# Fitting a minibinder to a bacterial four helix bundle protein

The starting design is an 87-residue minibinder, modelled with its second and third helices lying against the target, a bacterial four helix bundle protein.

Target sequence: MSAQRNAPDHTRPYDLKARTKQFALRTIRLVEALPKTNTGGVIGRQLLRAGTSVGANCRAAHRGRSRAEFLAKMGIVEEELDECLYWMELLVETGAVAKERLHPLLKEADELTAIVVTCIKRTKANKG

Starting design: GELSLREIYEIIYRYAKEEYEALRRSGVELDEDEFRSWIYTFIVLGWAKARRERGLRRLTPRERYEIRKAVRKRLLAEYLEERRRRR

In silico complex, binder last:
Amino acid sequence: MSAQRNAPDHTRPYDLKARTKQFALRTIRLVEALPKTNTGGVIGRQLLRAGTSVGANCRAAHRGRSRAEFLAKMGIVEEELDECLYWMELLVETGAVAKERLHPLLKEADELTAIVVTCIKRTKANKG
Amino acid sequence: GELSLREIYEIIYRYAKEEYEALRRSGVELDEDEFRSWIYTFIVLGWAKARRERGLRRLTPRERYEIRKAVRKRLLAEYLEERRRRR
């Protein structure tokens, strides 16, 4: 399952939508595994909201009817990814999640950010 | 005054590098694939510590991304060079 490094590159829009959906699902799985403490609950809820929002807004961006709508939605995706990084930082700092468990999700959040930033820059460079 | 983005980048780099060095001192050896995965955690933990100890100003999500990108690039280059010298 996790050995698929060569995602179909001929379907770039589907790749990003699929990756952000998978990111949301991995966020859900992580949150379900958090300790049943006040800290785990509060931070987990915040991470869950932000992580699922990444997927929802990326999907909405690709349904947009205008350049401006696409940019607005992708801007939200960028902000939510950054928020995910912050909540994951708190999970590691408080000891709620082992560092080893979080590496892959931190990596994916930052890689998705890179793709989103590139999409935004490319779209802005296209004169409208 | 306020720390520049370049100054913040250097601070984050130093803190992230220390997270890696501390792991190494504890006896953990990372191969290249493991380092490429762990580097994101070094940066996140280093940044958290830097924020606590240095009182860094608020940055935008884009500014934070650009700093993470730059720090990651530098750390990886140093890791690969160090690994080459050891062989």

Binder helix 2 meets the target between E89 and D110, while helix 3 reaches target residues E78 and D82 and the stretch from D110 to K121. All structures and binding effects here come from computation rather than measurement. Each variant is compared with the baseline, the best design so far.

## The two contact helices and their connecting loop

Problem: Is Y to N at position 65 a gain or a loss for binding, in your view?

Solution: A large predicted loss. On binder helix 3, Y65 rests against target T113, A114 and V117; with N65, no reliable binding arrangement emerges. A short, polar side chain probably cannot cover this largely nonpolar patch as the ring does.

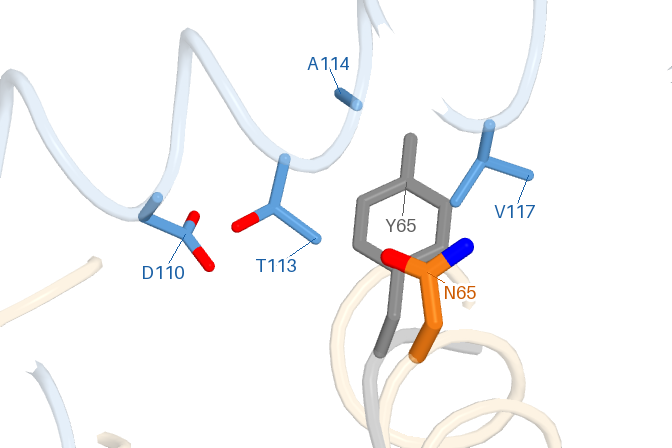
Y to N at position 65, with the old side chain gray, the new one orange, and target D110, T113, A114 and V117 blue. Throughout, dashed lines are the polar contacts of just the one model drawn; the discussion ignores those that don't recur across predictions.

Problem: Does R to Y at position 64 make this a better or a worse binder?

Solution: A far worse binder, by prediction. R64 on binder helix 3 forms a salt bridge with target D82, and the variant cannot be placed with confidence. Losing the positive charge beside that acid is a likely cause.

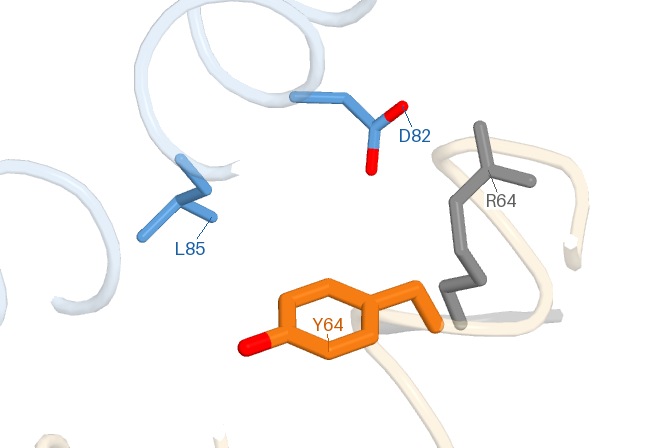
R to Y at position 64, overlaid on the baseline pose near target D82 and L85.

Problem: What does V to A at position 44 do to binding?

Solution: It strengthens predicted binding, and this variant becomes the baseline. On binder helix 2, A44 touches target E89 and L106, as valine does. Elsewhere, binder R51 gains contact with target Y86, while binder A48 loses contact with target E89. The smaller side chain may let the helix settle more comfortably.

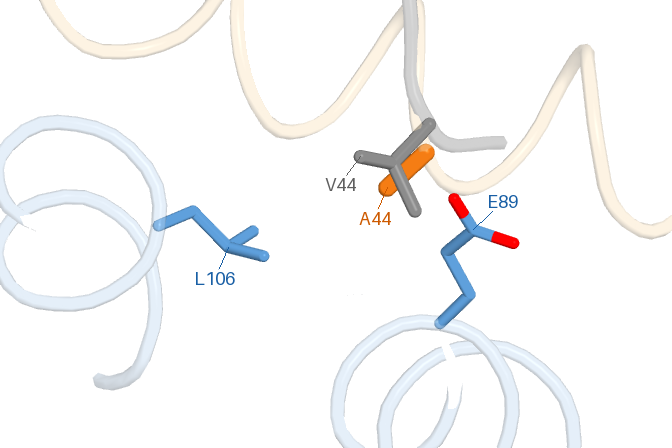
V to A at position 44, beside target E89 and L106.

Problem: Is R to P at position 57 something you would regret ordering?

Solution: No, it is expected to improve binding, and it is carried forward. Neither residue makes lasting contact with the target from this binder loop, so contacts do not explain the gain. Proline restricts the backbone and might steady the loop.

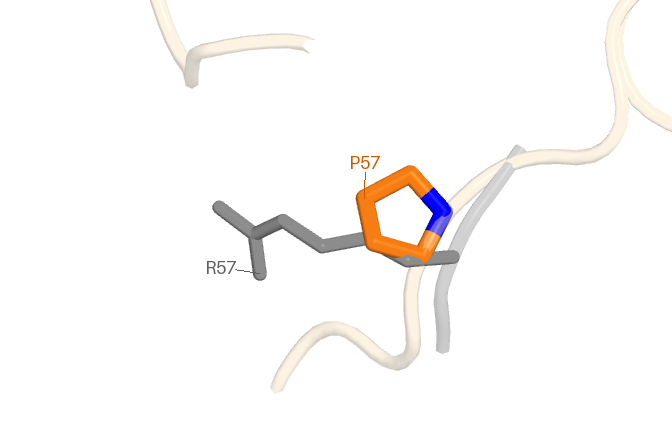
R to P at position 57, with no target residue near enough to show.

Problem: Suppose someone mutates A to Y at position 48. Would that be an upgrade?

Solution: No, a large predicted downgrade. On binder helix 2, A48 sits against target E93. Tyrosine keeps that contact and adds target L90, while binder R68 gains packing against target D110. The added contacts do not account for the loss; perhaps the ring is too bulky here.

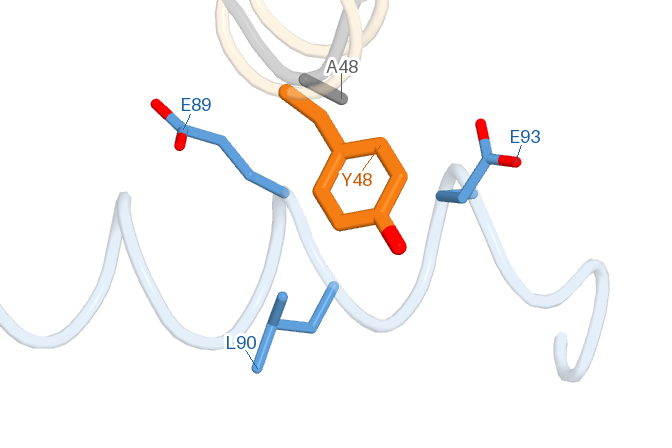
A to Y at position 48, beside target E89, L90 and E93.

Problem: Would you call W to K at position 47 a gain or a loss?

Solution: A large computed loss. In the baseline, W47 on binder helix 2 lies against target E89. Lysine could in principle pair with that acid, yet the variant finds no convincing fit. The broad ring may supply packing that a flexible chain cannot.

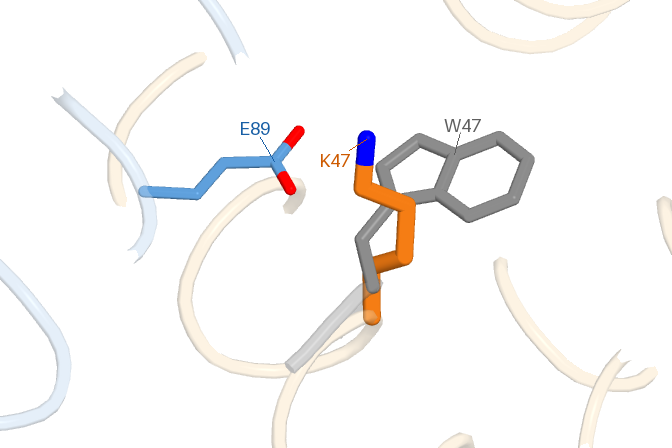
W to K at position 47, overlaid on the baseline pose beside target E89.

## Charged side chains in and around the interface

Problem: Does R to Y at position 62 give a better or a worse binder?

Solution: A worse one, as modelled. R62 on binder helix 3 forms a salt bridge with target E78 and touches V117. Tyrosine keeps the V117 contact, makes a backbone hydrogen bond with E78, and both touches and hydrogen-bonds to target K121. These apparently do not repay the lost charge pair.

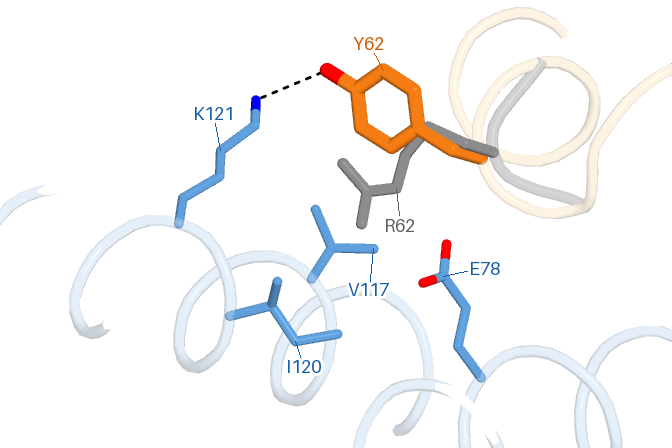
R to Y at position 62, among target E78, V117, I120 and K121.

Problem: What do Y to W at position 20, R to E at position 36 and K to R at position 49 together do to binding?

Solution: They strengthen predicted binding, and all three join the baseline. Binder positions 20 (helix 1) and 49 (helix 2) have no persistent target contact before or after. On helix 2, R36 has none either, while E36 just grazes target K107. A more favorable charge there may help, but no single mutation can be credited.

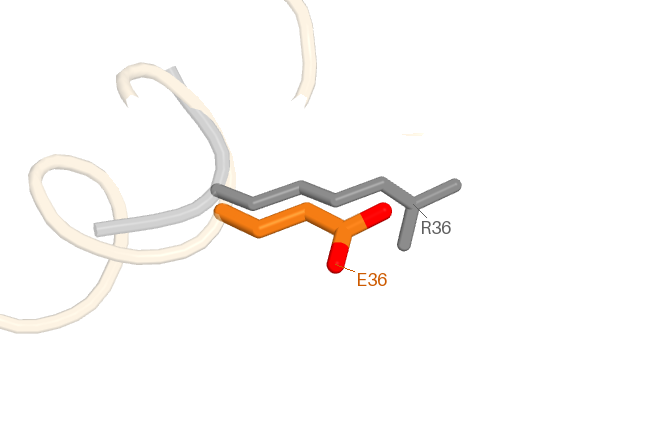
R to E at position 36, with no target residue close enough to draw.

Problem: Would you regret ordering R to I at position 51?

Solution: Probably; predicted binding gets worse. R51 on binder helix 2 leans on target Y86 and forms a salt bridge with E89. Isoleucine keeps only the Y86 contact, and although binder R64 gains packing against target D82, the missing bridge seems to matter more.

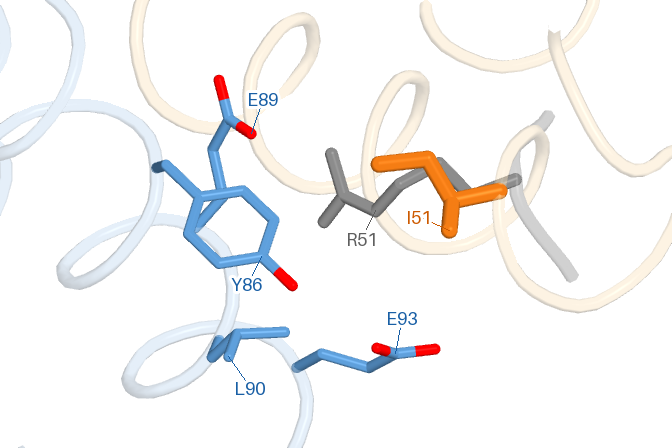
R to I at position 51, near target Y86, E89, L90 and E93.

Problem: Suppose someone combines T to Y at position 41, R to N at position 62 and Y to A at position 65. Is that an upgrade?

Solution: No, a steep predicted downgrade, with no dependable placement on the target. In the baseline, T41 on binder helix 2 touches target K99 and H103 and hydrogen-bonds to the latter. Binder R62 pairs with target E78, though near the like-charged K121, and binder Y65 covers the patch around target A114. Crowding, lost charge and lost packing could each contribute.

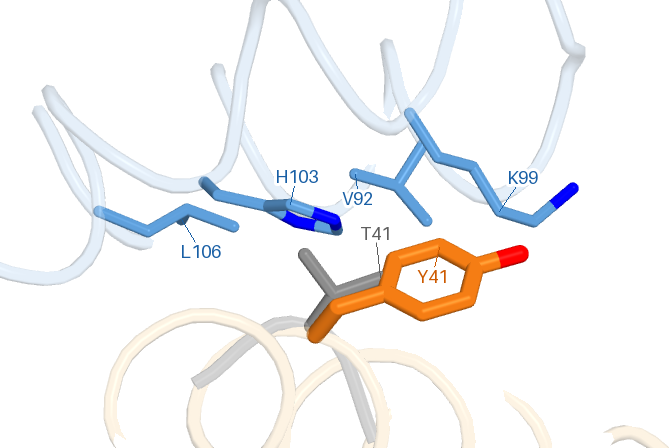
T to Y at position 41, overlaid on the baseline pose near target V92, K99, H103 and L106.

Problem: Is R to M at position 72 a gain or a loss?

Solution: A predicted loss. R72 on binder helix 3 forms a salt bridge with target D110, which methionine only brushes. A long side chain without the charge appears insufficient.

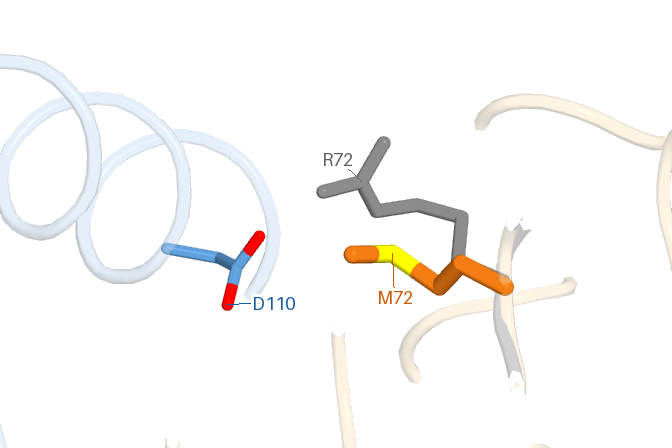
R to M at position 72, beside target D110.

## Along helix 2 and across to helix 3

Problem: Does W to F at position 38 make a better or a worse binder?

Solution: A far worse one, by prediction. W38 on binder helix 2 nestles against target K99, E100 and H103, with a hydrogen bond to H103. With phenylalanine, the binder's placement becomes uncertain. The smaller ring offers less surface and no hydrogen bond donor, and either may matter.

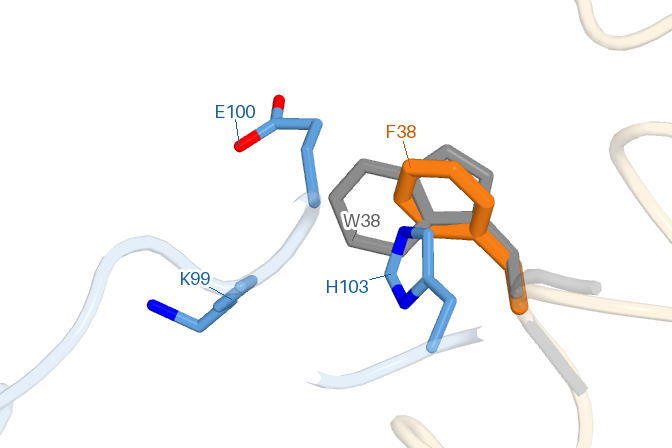
W to F at position 38, overlaid on the baseline pose near target K99, E100 and H103.

Problem: What do R to H at position 51, R to G at position 52 and R to A at position 64 do to binding?

Solution: They greatly weaken predicted binding, leaving no trustworthy model of the complex. In the baseline, these binder arginines form salt bridges with target E89, E93 and D82, respectively. Removing them probably spoils the charge match, and glycine may also loosen helix 2. The share owed to position 52 cannot be separated.

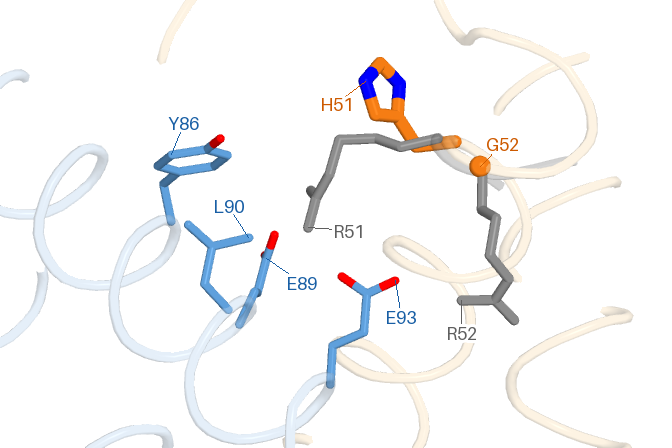
R to H at position 51 and R to G at position 52, overlaid on the baseline pose near target Y86, E89, L90 and E93.

Problem: Is A to R at position 44 an order you would regret?

Solution: Probably; computed binding gets much worse. Binder A44 fits against target E89 and L106, whereas the arginine variant has no clear docking position. Given that alanine also outperforms valine, space seems to count for more here than a possible pairing with E89.

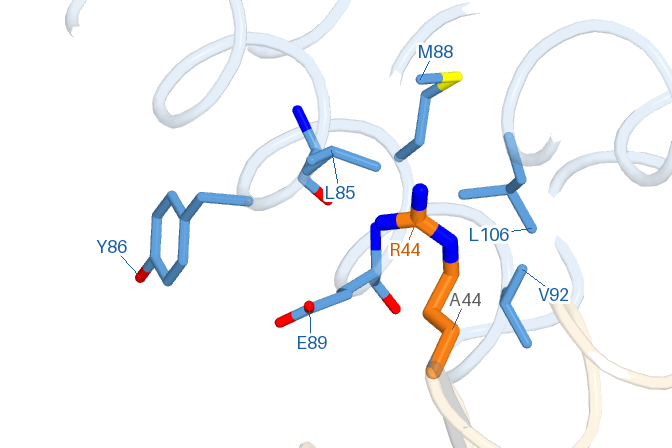
A to R at position 44, overlaid on the baseline pose among target L85, Y86, M88, E89, V92 and L106.

Problem: Suppose a variant carries W to H at position 38, L to E at position 45 and Y to T at position 65. Would that be an upgrade?

Solution: No, a large predicted downgrade, without a reliable bound arrangement. In the baseline, binder W38 meets target K99, E100 and H103; binder L45 meets target V92 and K99; and binder Y65 meets target T113, A114 and V117. Both helices lose nonpolar surface, a plausible cause, though the individual effects are unresolved.

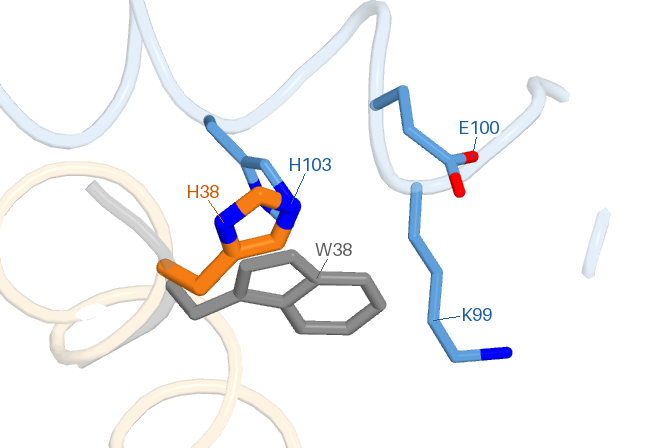
W to H at position 38, overlaid on the baseline pose near target K99, E100 and H103.

Problem: In your view, is A to E at position 48 a gain or a loss?

Solution: A large predicted loss. Binder A48 touches target E93, and the glutamate variant cannot be confidently positioned. Repulsion between the acids is possible, but tyrosine also fares badly here, so size may be the shared problem.

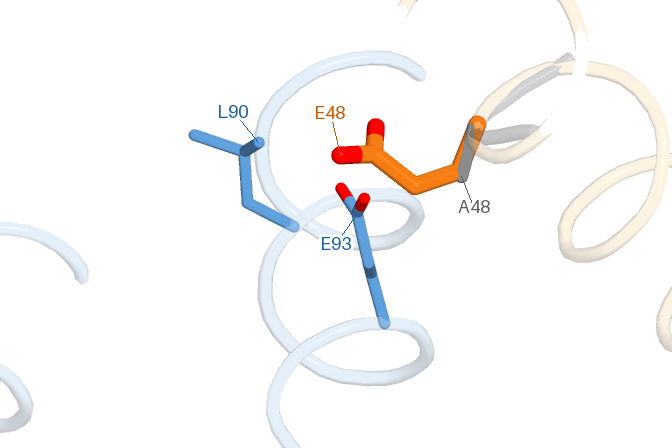
A to E at position 48, overlaid on the baseline pose beside target L90 and E93.

## The whole interface

The best design carries Y to W at position 20, R to E at position 36, V to A at position 44, K to R at position 49 and R to P at position 57. It is predicted to bind far better than the starting design, with a confidently modelled interface.

Final design: GELSLREIYEIIYRYAKEEWEALRRSGVELDEDEFESWIYTFIALGWARARRERGLPRLTPRERYEIRKAVRKRLLAEYLEERRRRR

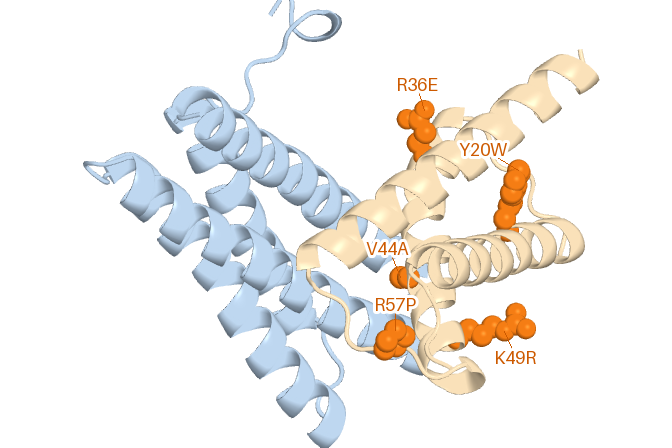
The final complex, with the target pale blue, the binder pale orange, and side chains that differ from the start as orange spheres.

The predictions favor a binder that meets this target's acids with positive charge. Binder R51, R62, R64 and R72 pair with target E89, E78, D82 and D110, respectively, and a neutral replacement at each does worse. Binder R52, R68 and E66 add modelled salt bridges to target E93, D110 and K121, though none is tested alone.

They also favor large aromatic side chains on the binder: W38 beside target H103, W47 against target E89, and Y65 over target T113, A114 and V117. Binder Y40, T41 and L45 supply further packing, with less evidence about their individual needs. At binder positions 44 and 48, alanine is the best residue tried. Away from the main contacts, the predictions favor proline at loop position 57 and, as a group, W20, E36 and R49.

What they disfavor is adding bulk at positions 44 and 48, shrinking or removing the rings at 38, 47 and 65, and trading salt bridges for neutral contacts, even when the new side chain touches more of the target.